The starting design is a 63-residue minibinder that lays two helices against a chorismate mutase domain-containing protein from Bacilli.

Target sequence: MLEEQYQKIDGIDQQLAALFEQRMAVVDEIAQIKFDNQIGLTNIQREKAVMDQRLAAVEEPKFEPYIVDLYQTMILIAKQYQVKKMKALKEQAEA

Starting binder sequence: DEDEEEEKEKKIEILLQAMYLHLREFYRQLKKAPSEKKQKKIMKEYEKIDDEQNKQVKEYINQ

Backbone model:
């Protein structure tokens, strides 16, 4: 009954994981630049722009609240990663 | 030293969760704002919160 739907989601998830890794690679570069230039972790103007762009691209209105939640969560995950990387960079520079 | 380090990690985790909640509330307020003037006021309010949170992250990284 659900086997076909599960296979479709498994295929989609493979693509999502690959794209998410690409996104995180850019986040890694951003963290390095922020560390090197003493740029703050958060930028509310940029975060608003990200949300506005994703909402403007929504084709199916019923999915809009879930896309909002997804991107707000991805922004959090990116911040968690950036904090860990910048802390590690600071410790390496002081070693 | 392990207890002190664990306390620091808990504080940064709390800060990150606060950032997430503030982003959600910020966007919610912007969508309900009745005018561009109100939106600008909301932006200024959250920019100040943003600045304070960035200072706390910098303190965590430097300690």
């Amino acid at each position: 009954m659900l086997e076909e739907q599960y296979q479709k989601i498994d295929g989609i998830d493979q693509q999502l994981a690959a794209l998410f890794e690409q996104r995180m690679a850019v986040v890694d570069e951003i963290a390095q630049i922020k560390f090197d230039n003493q740029i703050g972790l958060t930028n509310i103007q940029r975060e608003k722009a990200v949300m506005d762009q994703r909402l403007a691209a929504v084709e199916e209105p019923k999915f809009e609240p879930y896309i909002v939640d997804l991107y707000q969560t991805m922004i959090l995950i990116a911040k968690q990663y950036q904090v860990k990387k910048m802390k590690a960079l600071k410790e390496q520079a002081e070693a | 030293d392990e207890d002190e380090e664990e306390e620091k990690e808990k504080k940064i985790e709390i800060l990150l969760q606060a950032m997430y909640l503030h982003l959600r509330e910020f966007y919610r307020q912007l969508k309900k704002a009745p005018s561009e003037k109100k939106q600008k006021k909301i932006m200024k309010e959250y920019e100040k919160i943003d600045d304070e949170q960035n200072k706390q992250v910098k303190e965590y990284i430097n300690q």

The binder's first helix runs along a helical surface of the target, meeting nonpolar residues such as Met51, Ile75, Leu76 and Val83, with charged groups nearby. Its second helix follows the target loop from Gly40 to Asn43 and reaches toward the target's Lys87 and Lys90. All structures and outcomes here are computed predictions, plausible but untested by experiment.

## Design 1: L23G/Y46R

Q: Binder Leu23 rests against target Gln72 and Ile75, while binder Tyr46 grazes target Ile44. What follows from L23G/Y46R?

A: Predicted binding is weaker, so the starting design remains the current lead. Gly23 hardly reaches Gln72, and Arg46 meets Ile44 but sits near the positive target Lys79. Lost nonpolar contact, glycine's poor fit to a helix and charge repulsion could each contribute.

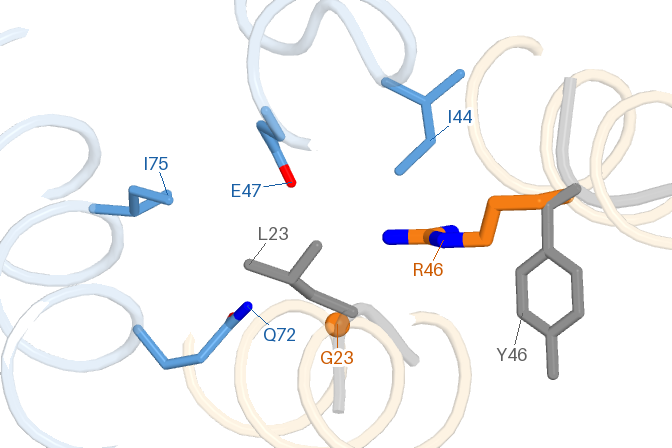
L23G/Y46R is shown with old side chains in gray, new ones in orange, and target Ile44, Glu47, Gln72 and Ile75 in blue. Here and below, any dashes link polar atoms that lie close in one sampled model; a bond that most other predictions lack is treated as absent in the text.

## Design 2: L30F

Q: Leu30, on the binder's first helix, lies against target Lys48. How does L30F fare?

A: The calculation favors it, and it becomes the current lead. Phe30 keeps the Lys48 contact, and binder Leu23 now also meets target Glu47. The broader ring probably covers the hydrocarbon part of the lysine more fully.

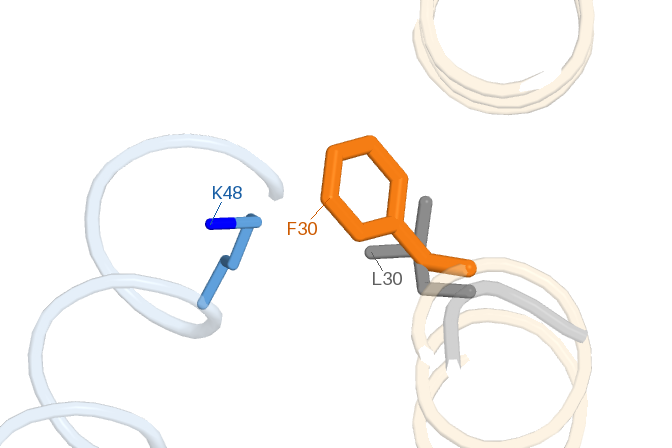
L30F is shown beside target Lys48.

## Design 3: I12F

Q: Earlier in the same helix, binder Ile12 touches target Val83. What does I12F do?

A: It weakens predicted binding and is dropped. Phe12 still touches Val83, and binder Leu16 gains target Leu76, but the backbone hydrogen bond between binder Tyr60 and target Lys87 disappears. The larger side chain may shift how the helices sit.

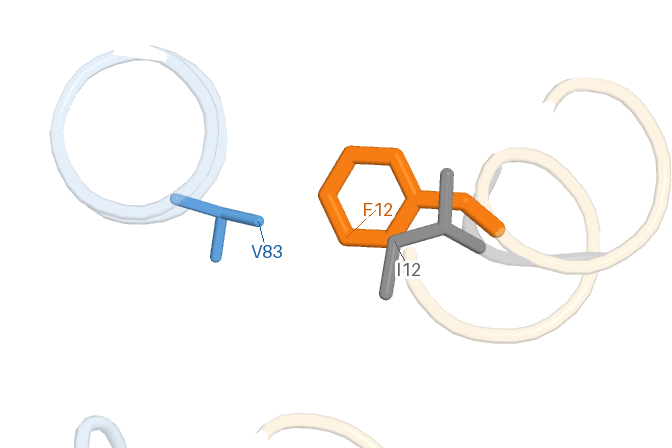
I12F is shown next to target Val83.

## Design 4: I12F/L23N

Q: Binder Ile12 contacts target Val83, and binder Leu23 contacts target Glu47, Gln72 and Ile75. What happens with I12F/L23N?

A: Predicted binding is far weaker than the current lead's. Phe12 spreads over target Gln80, Val83 and Lys84, while Asn23 trades leucine's contacts for a hydrogen bond to target Glu47. Since I12F alone costs less, that bond probably fails to repay the loss of nonpolar contact.

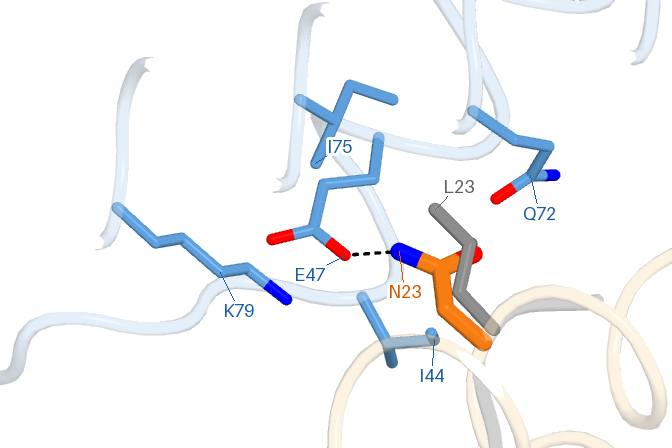
L23N is shown among target Ile44, Glu47, Gln72, Ile75 and Lys79.

## Design 5: K8N/I12F

Q: Binder Lys8 has no lasting contact with the target, and binder Ile12 sits on target Val83. How does K8N/I12F compare with the current lead?

A: The pair is disfavored by the calculation. Asn8 finds no steady partner either, and Phe12 stays on Val83. The result resembles I12F alone, which suggests that the phenylalanine accounts for much of the loss.

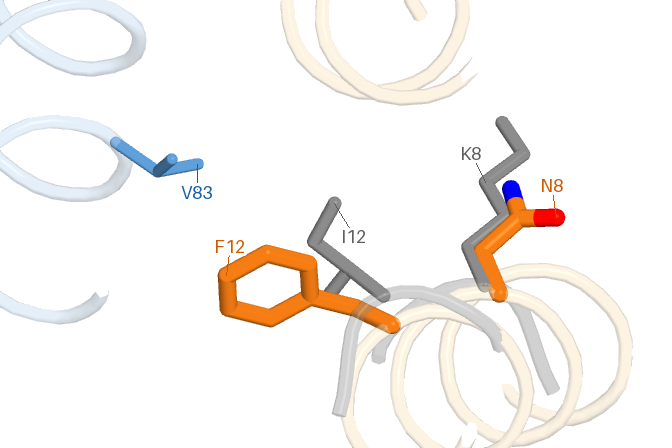
K8N/I12F is shown with target Val83.

## Design 6: N54T

Q: Asn54, on the binder's second helix, nestles against target Gly40 and Thr42 and hydrogen bonds to the backbone of target Leu41 and Thr42. What is the effect of N54T?

A: Predicted binding is much weaker, and the model cannot place the binder reliably. Threonine is polar too, but it is shorter and branched, so it probably cannot reach the loop backbone as the amide does.

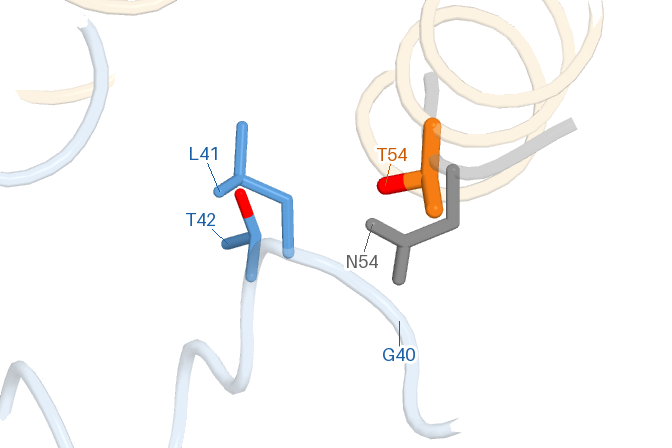
N54T is shown by target Gly40, Leu41 and Thr42.

## Design 7: I12F/N54D

Q: With binder Ile12 on target Val83 and binder Asn54 bonded to the target loop, what comes of I12F/N54D?

A: Binding is predicted to be weaker, and neither substitution is kept. Asp54 preserves the backbone hydrogen bonds but fits less closely against target Thr42. Phe12 touches target Gln80, Val83 and Lys84, and binder Glu9 forms a salt bridge with Lys84. These added contacts apparently do not offset the costs.

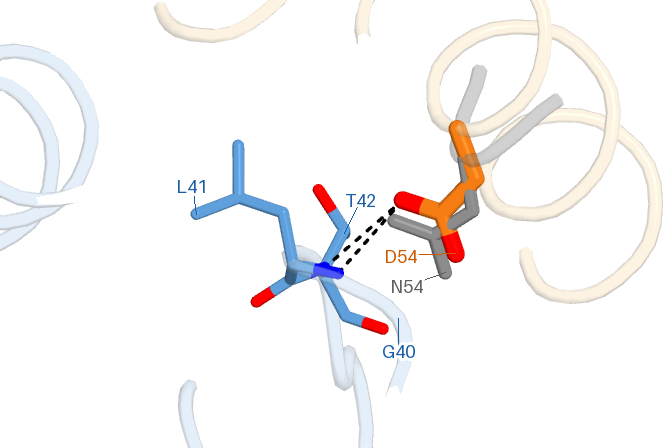
N54D is shown with target Gly40, Leu41 and Thr42.

## Design 8: F26Q/N54I

Q: Binder Phe26 leans on target Ile44 and Lys48, and binder Asn54 engages the backbone of target Leu41 and Thr42. Where does F26Q/N54I leave the design?

A: It is strongly disfavored by the calculation, with no dependable bound arrangement. Isoleucine's side chain cannot hydrogen bond to the loop, and glutamine replaces a nonpolar ring. Either could hurt, and their shares cannot be separated here.

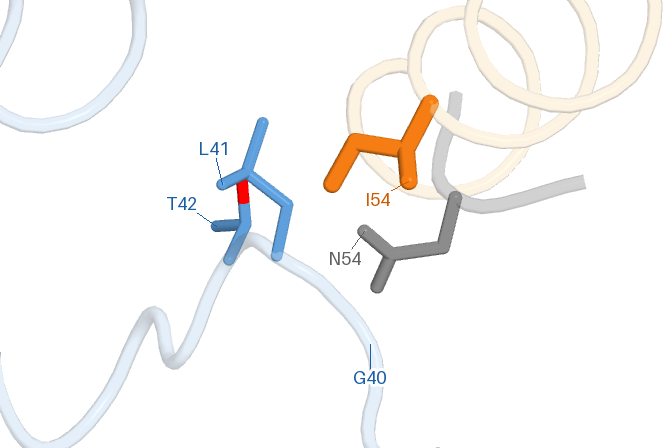
N54I is shown against target Gly40, Leu41 and Thr42.

## Design 9: N54D

Q: Binder Asn54 sits against the target's Gly40 to Thr42 stretch. What does N54D do on its own?

A: Predicted binding is weaker, so asparagine stays. Asp54 keeps the Gly40 contact and the backbone hydrogen bonds but loses the snug fit on Thr42. Its similar shape may explain why it costs less than threonine, though it brings a charge to the loop and lacks the amide's hydrogen bond donor.

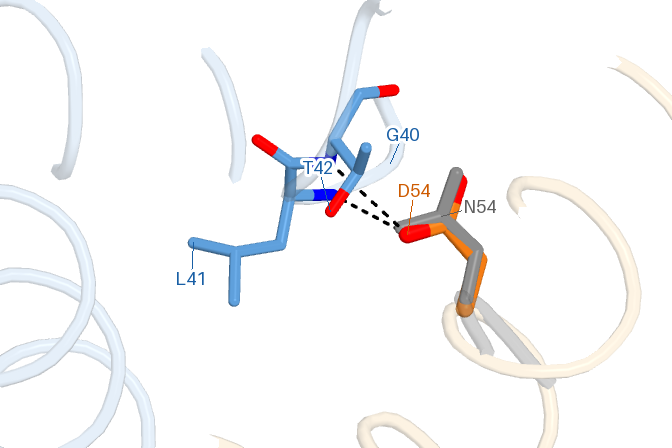
N54D is shown alongside target Gly40, Leu41 and Thr42.

## Design 10: Y27N/M43V

Q: Binder Tyr27 lies across target Lys48, Met51 and Leu55 and hydrogen bonds to target Asp52, while binder Met43 touches target Gln45. How does Y27N/M43V turn out?

A: The calculation disfavors it heavily. Val43 still meets Gln45, but Asn27 only brushes target Lys48, Met51 and Gln72, and the Asp52 bond is gone. Losing tyrosine's reach is the likelier cause, although valine may also strain the second helix.

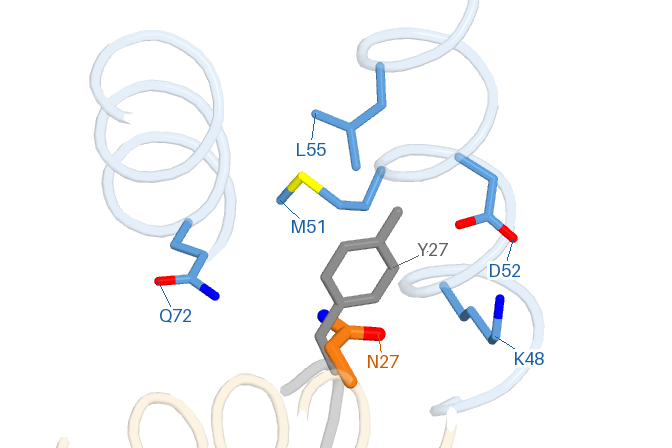
Y27N is shown among target Lys48, Met51, Asp52, Leu55 and Gln72.

## Design 11: Y20D/K31R

Q: In the current lead, binder Tyr20 contacts target Gln72 and Leu76, and binder Lys31 just reaches target Asp52. What results from Y20D/K31R?

A: Predicted binding is stronger, and both substitutions join L30F in the current lead. Asp20 keeps the Leu76 contact, Arg31 settles against target Leu55, and binder Arg24 gains a hydrogen bond to target Thr73. The smaller, acidic residue may help position Arg24, while the longer Arg31 may cover more surface. Neither substitution can be credited alone.

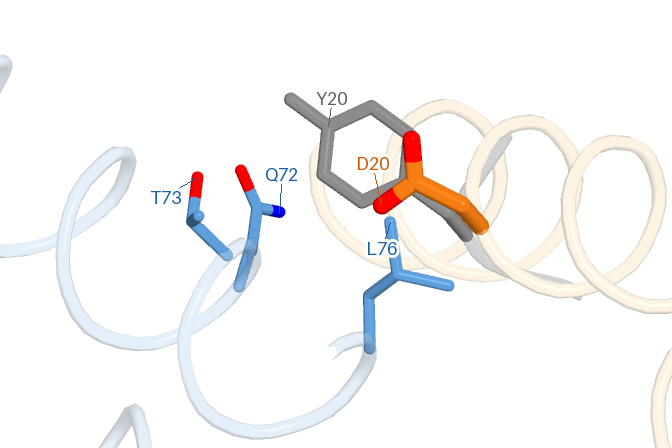
Y20D is shown near target Gln72, Thr73 and Leu76.

## Design 12: N62D

Q: At the end of the second helix, binder Asn62 hydrogen bonds to target Lys90. What should we expect from N62D?

A: Predicted binding is about the same, and the current lead stands. Asp62 forms a salt bridge with Lys90. At a helix end that is probably exposed to water, the charge pair may be worth little more than the hydrogen bond.

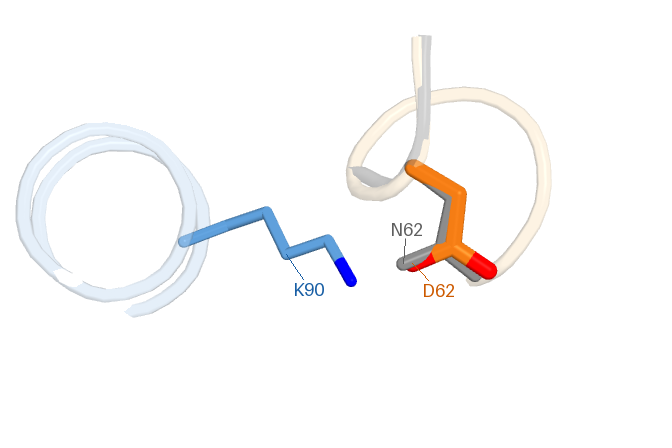
N62D is shown beside target Lys90.

## Design 13: I12F/Y27M

Q: Binder Ile12 meets target Val83, and binder Tyr27 now spans target Lys48, Met51, Leu55 and Val68 while bonding to Asp52. How does I12F/Y27M fare?

A: Much weaker binding is predicted. Phe12 reaches target Gln80, Val83 and Lys84, but Met27 holds only Met51. I12F alone costs less in the earlier lead, so a flexible nonpolar chain seems a poor replacement for tyrosine's ring and hydroxyl.

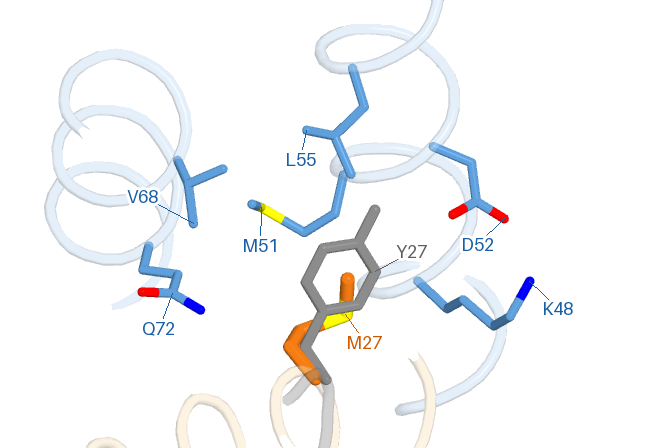
Y27M is shown with target Lys48, Met51, Asp52, Leu55, Val68 and Gln72.

## Design 14: R24Q

Q: Binder Arg24 forms a salt bridge with target Asp69 and hydrogen bonds to target Gln72 and Thr73. What does R24Q change?

A: It is disfavored by the calculation. Gln24 still rests on Gln72 but makes none of those polar links, probably because it is shorter and uncharged. A salt bridge gained between binder Arg31 and target Glu64 does not appear to compensate.

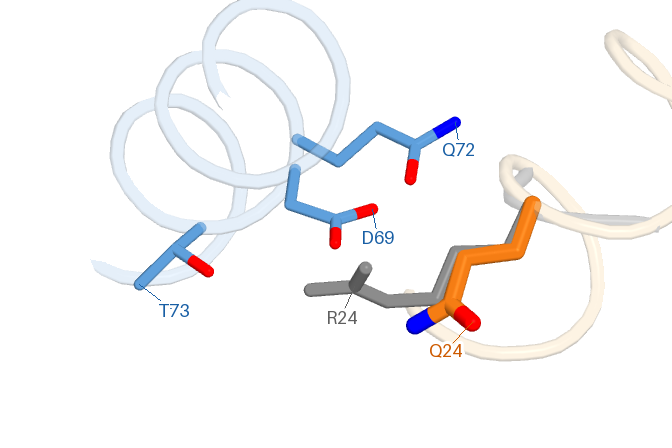
R24Q is shown by target Asp69, Gln72 and Thr73.

## Design 15: D20M/F30V

Q: Binder Asp20 touches target Leu76, and binder Phe30 covers target Lys48. What happens with D20M/F30V?

A: Predicted binding is far weaker. Both new residues keep those partners, while binder Leu23 loses target Glu47 and binder Arg31 pairs with target Glu64. These contacts do not explain so large a drop. Valine's smaller surface and lower helix preference may matter, as may losing the aspartate.

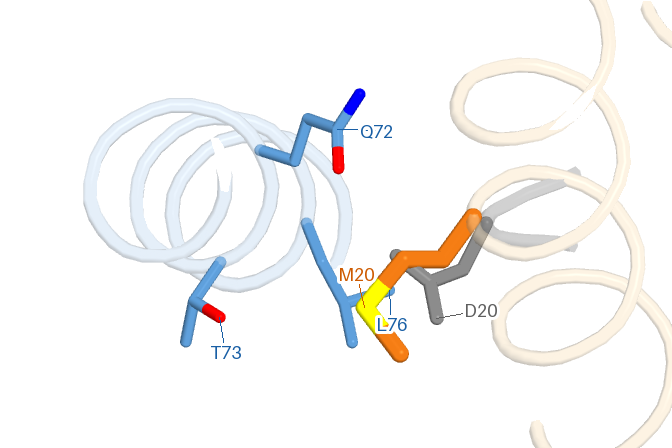
D20M is shown next to target Gln72, Thr73 and Leu76.

## Design 16: R24Y/N54Y

Q: Binder Arg24 links to target Asp69, Gln72 and Thr73, and binder Asn54 to the target loop backbone. What follows from R24Y/N54Y?

A: The calculation strongly disfavors the pair and settles on no trustworthy complex. Tyrosine lacks arginine's charge and is probably too bulky for asparagine's place at the loop, so both polar sites may be disrupted.

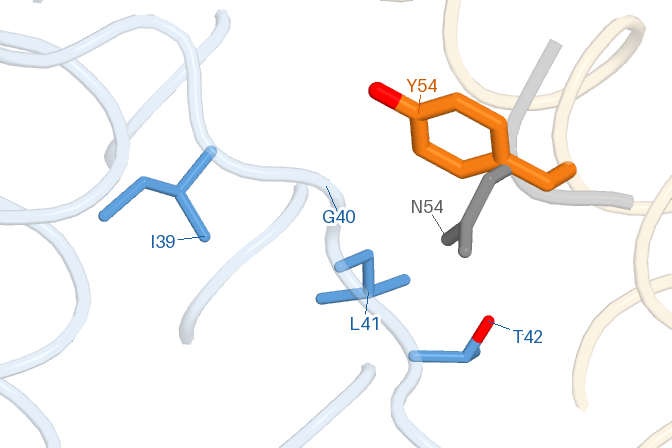
N54Y is shown against target Ile39, Gly40, Leu41 and Thr42.

## The resulting binder

The best design overall is design 11, which carries Y20D/L30F/K31R. Its predicted binding is far stronger than the starting design's, and its interface is modelled with confidence.

Final binder sequence: DEDEEEEKEKKIEILLQAMDLHLREFYRQFRKAPSEKKQKKIMKEYEKIDDEQNKQVKEYINQ

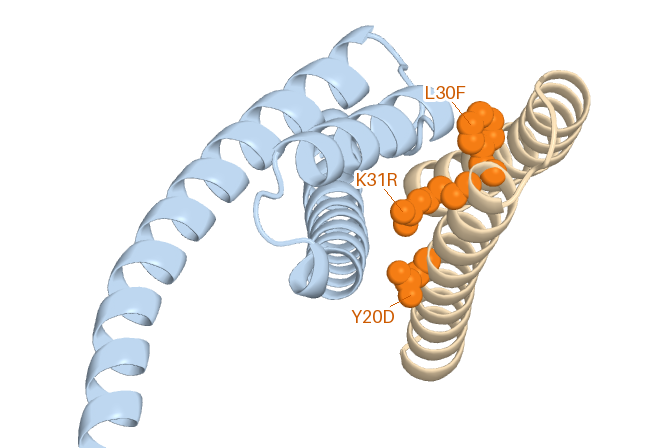
The whole final complex is shown with the target in pale blue, the binder in pale orange, and side chains that differ from the start as orange spheres.

## What this target wants

On the binder's first helix, the predictions favor a nonpolar Leu23 against target Met51 and Ile75, and a Tyr27 whose ring covers target Met51 and Leu55 while its hydroxyl reaches Asp52. They also favor an aromatic Phe30 over target Lys48 and a long, positive Arg24 facing target Asp69, Gln72 and Thr73. Binder Asp20 and Arg31 are favored as a pair. On the second helix, the small, neutral amide of Asn54 suits the target's loop backbone, and every design that replaces it is disfavored.

The predictions argue against phenylalanine at binder position 12, so a ring that helps at one site can hurt at another. They also argue against glycine or asparagine at 23 and loss of the ring at 27, though that evidence comes from paired substitutions. A salt bridge at binder position 62 makes little difference. Overall, they favor side chains that fit the target's nonpolar surface while preserving the polar links to its loop and helices.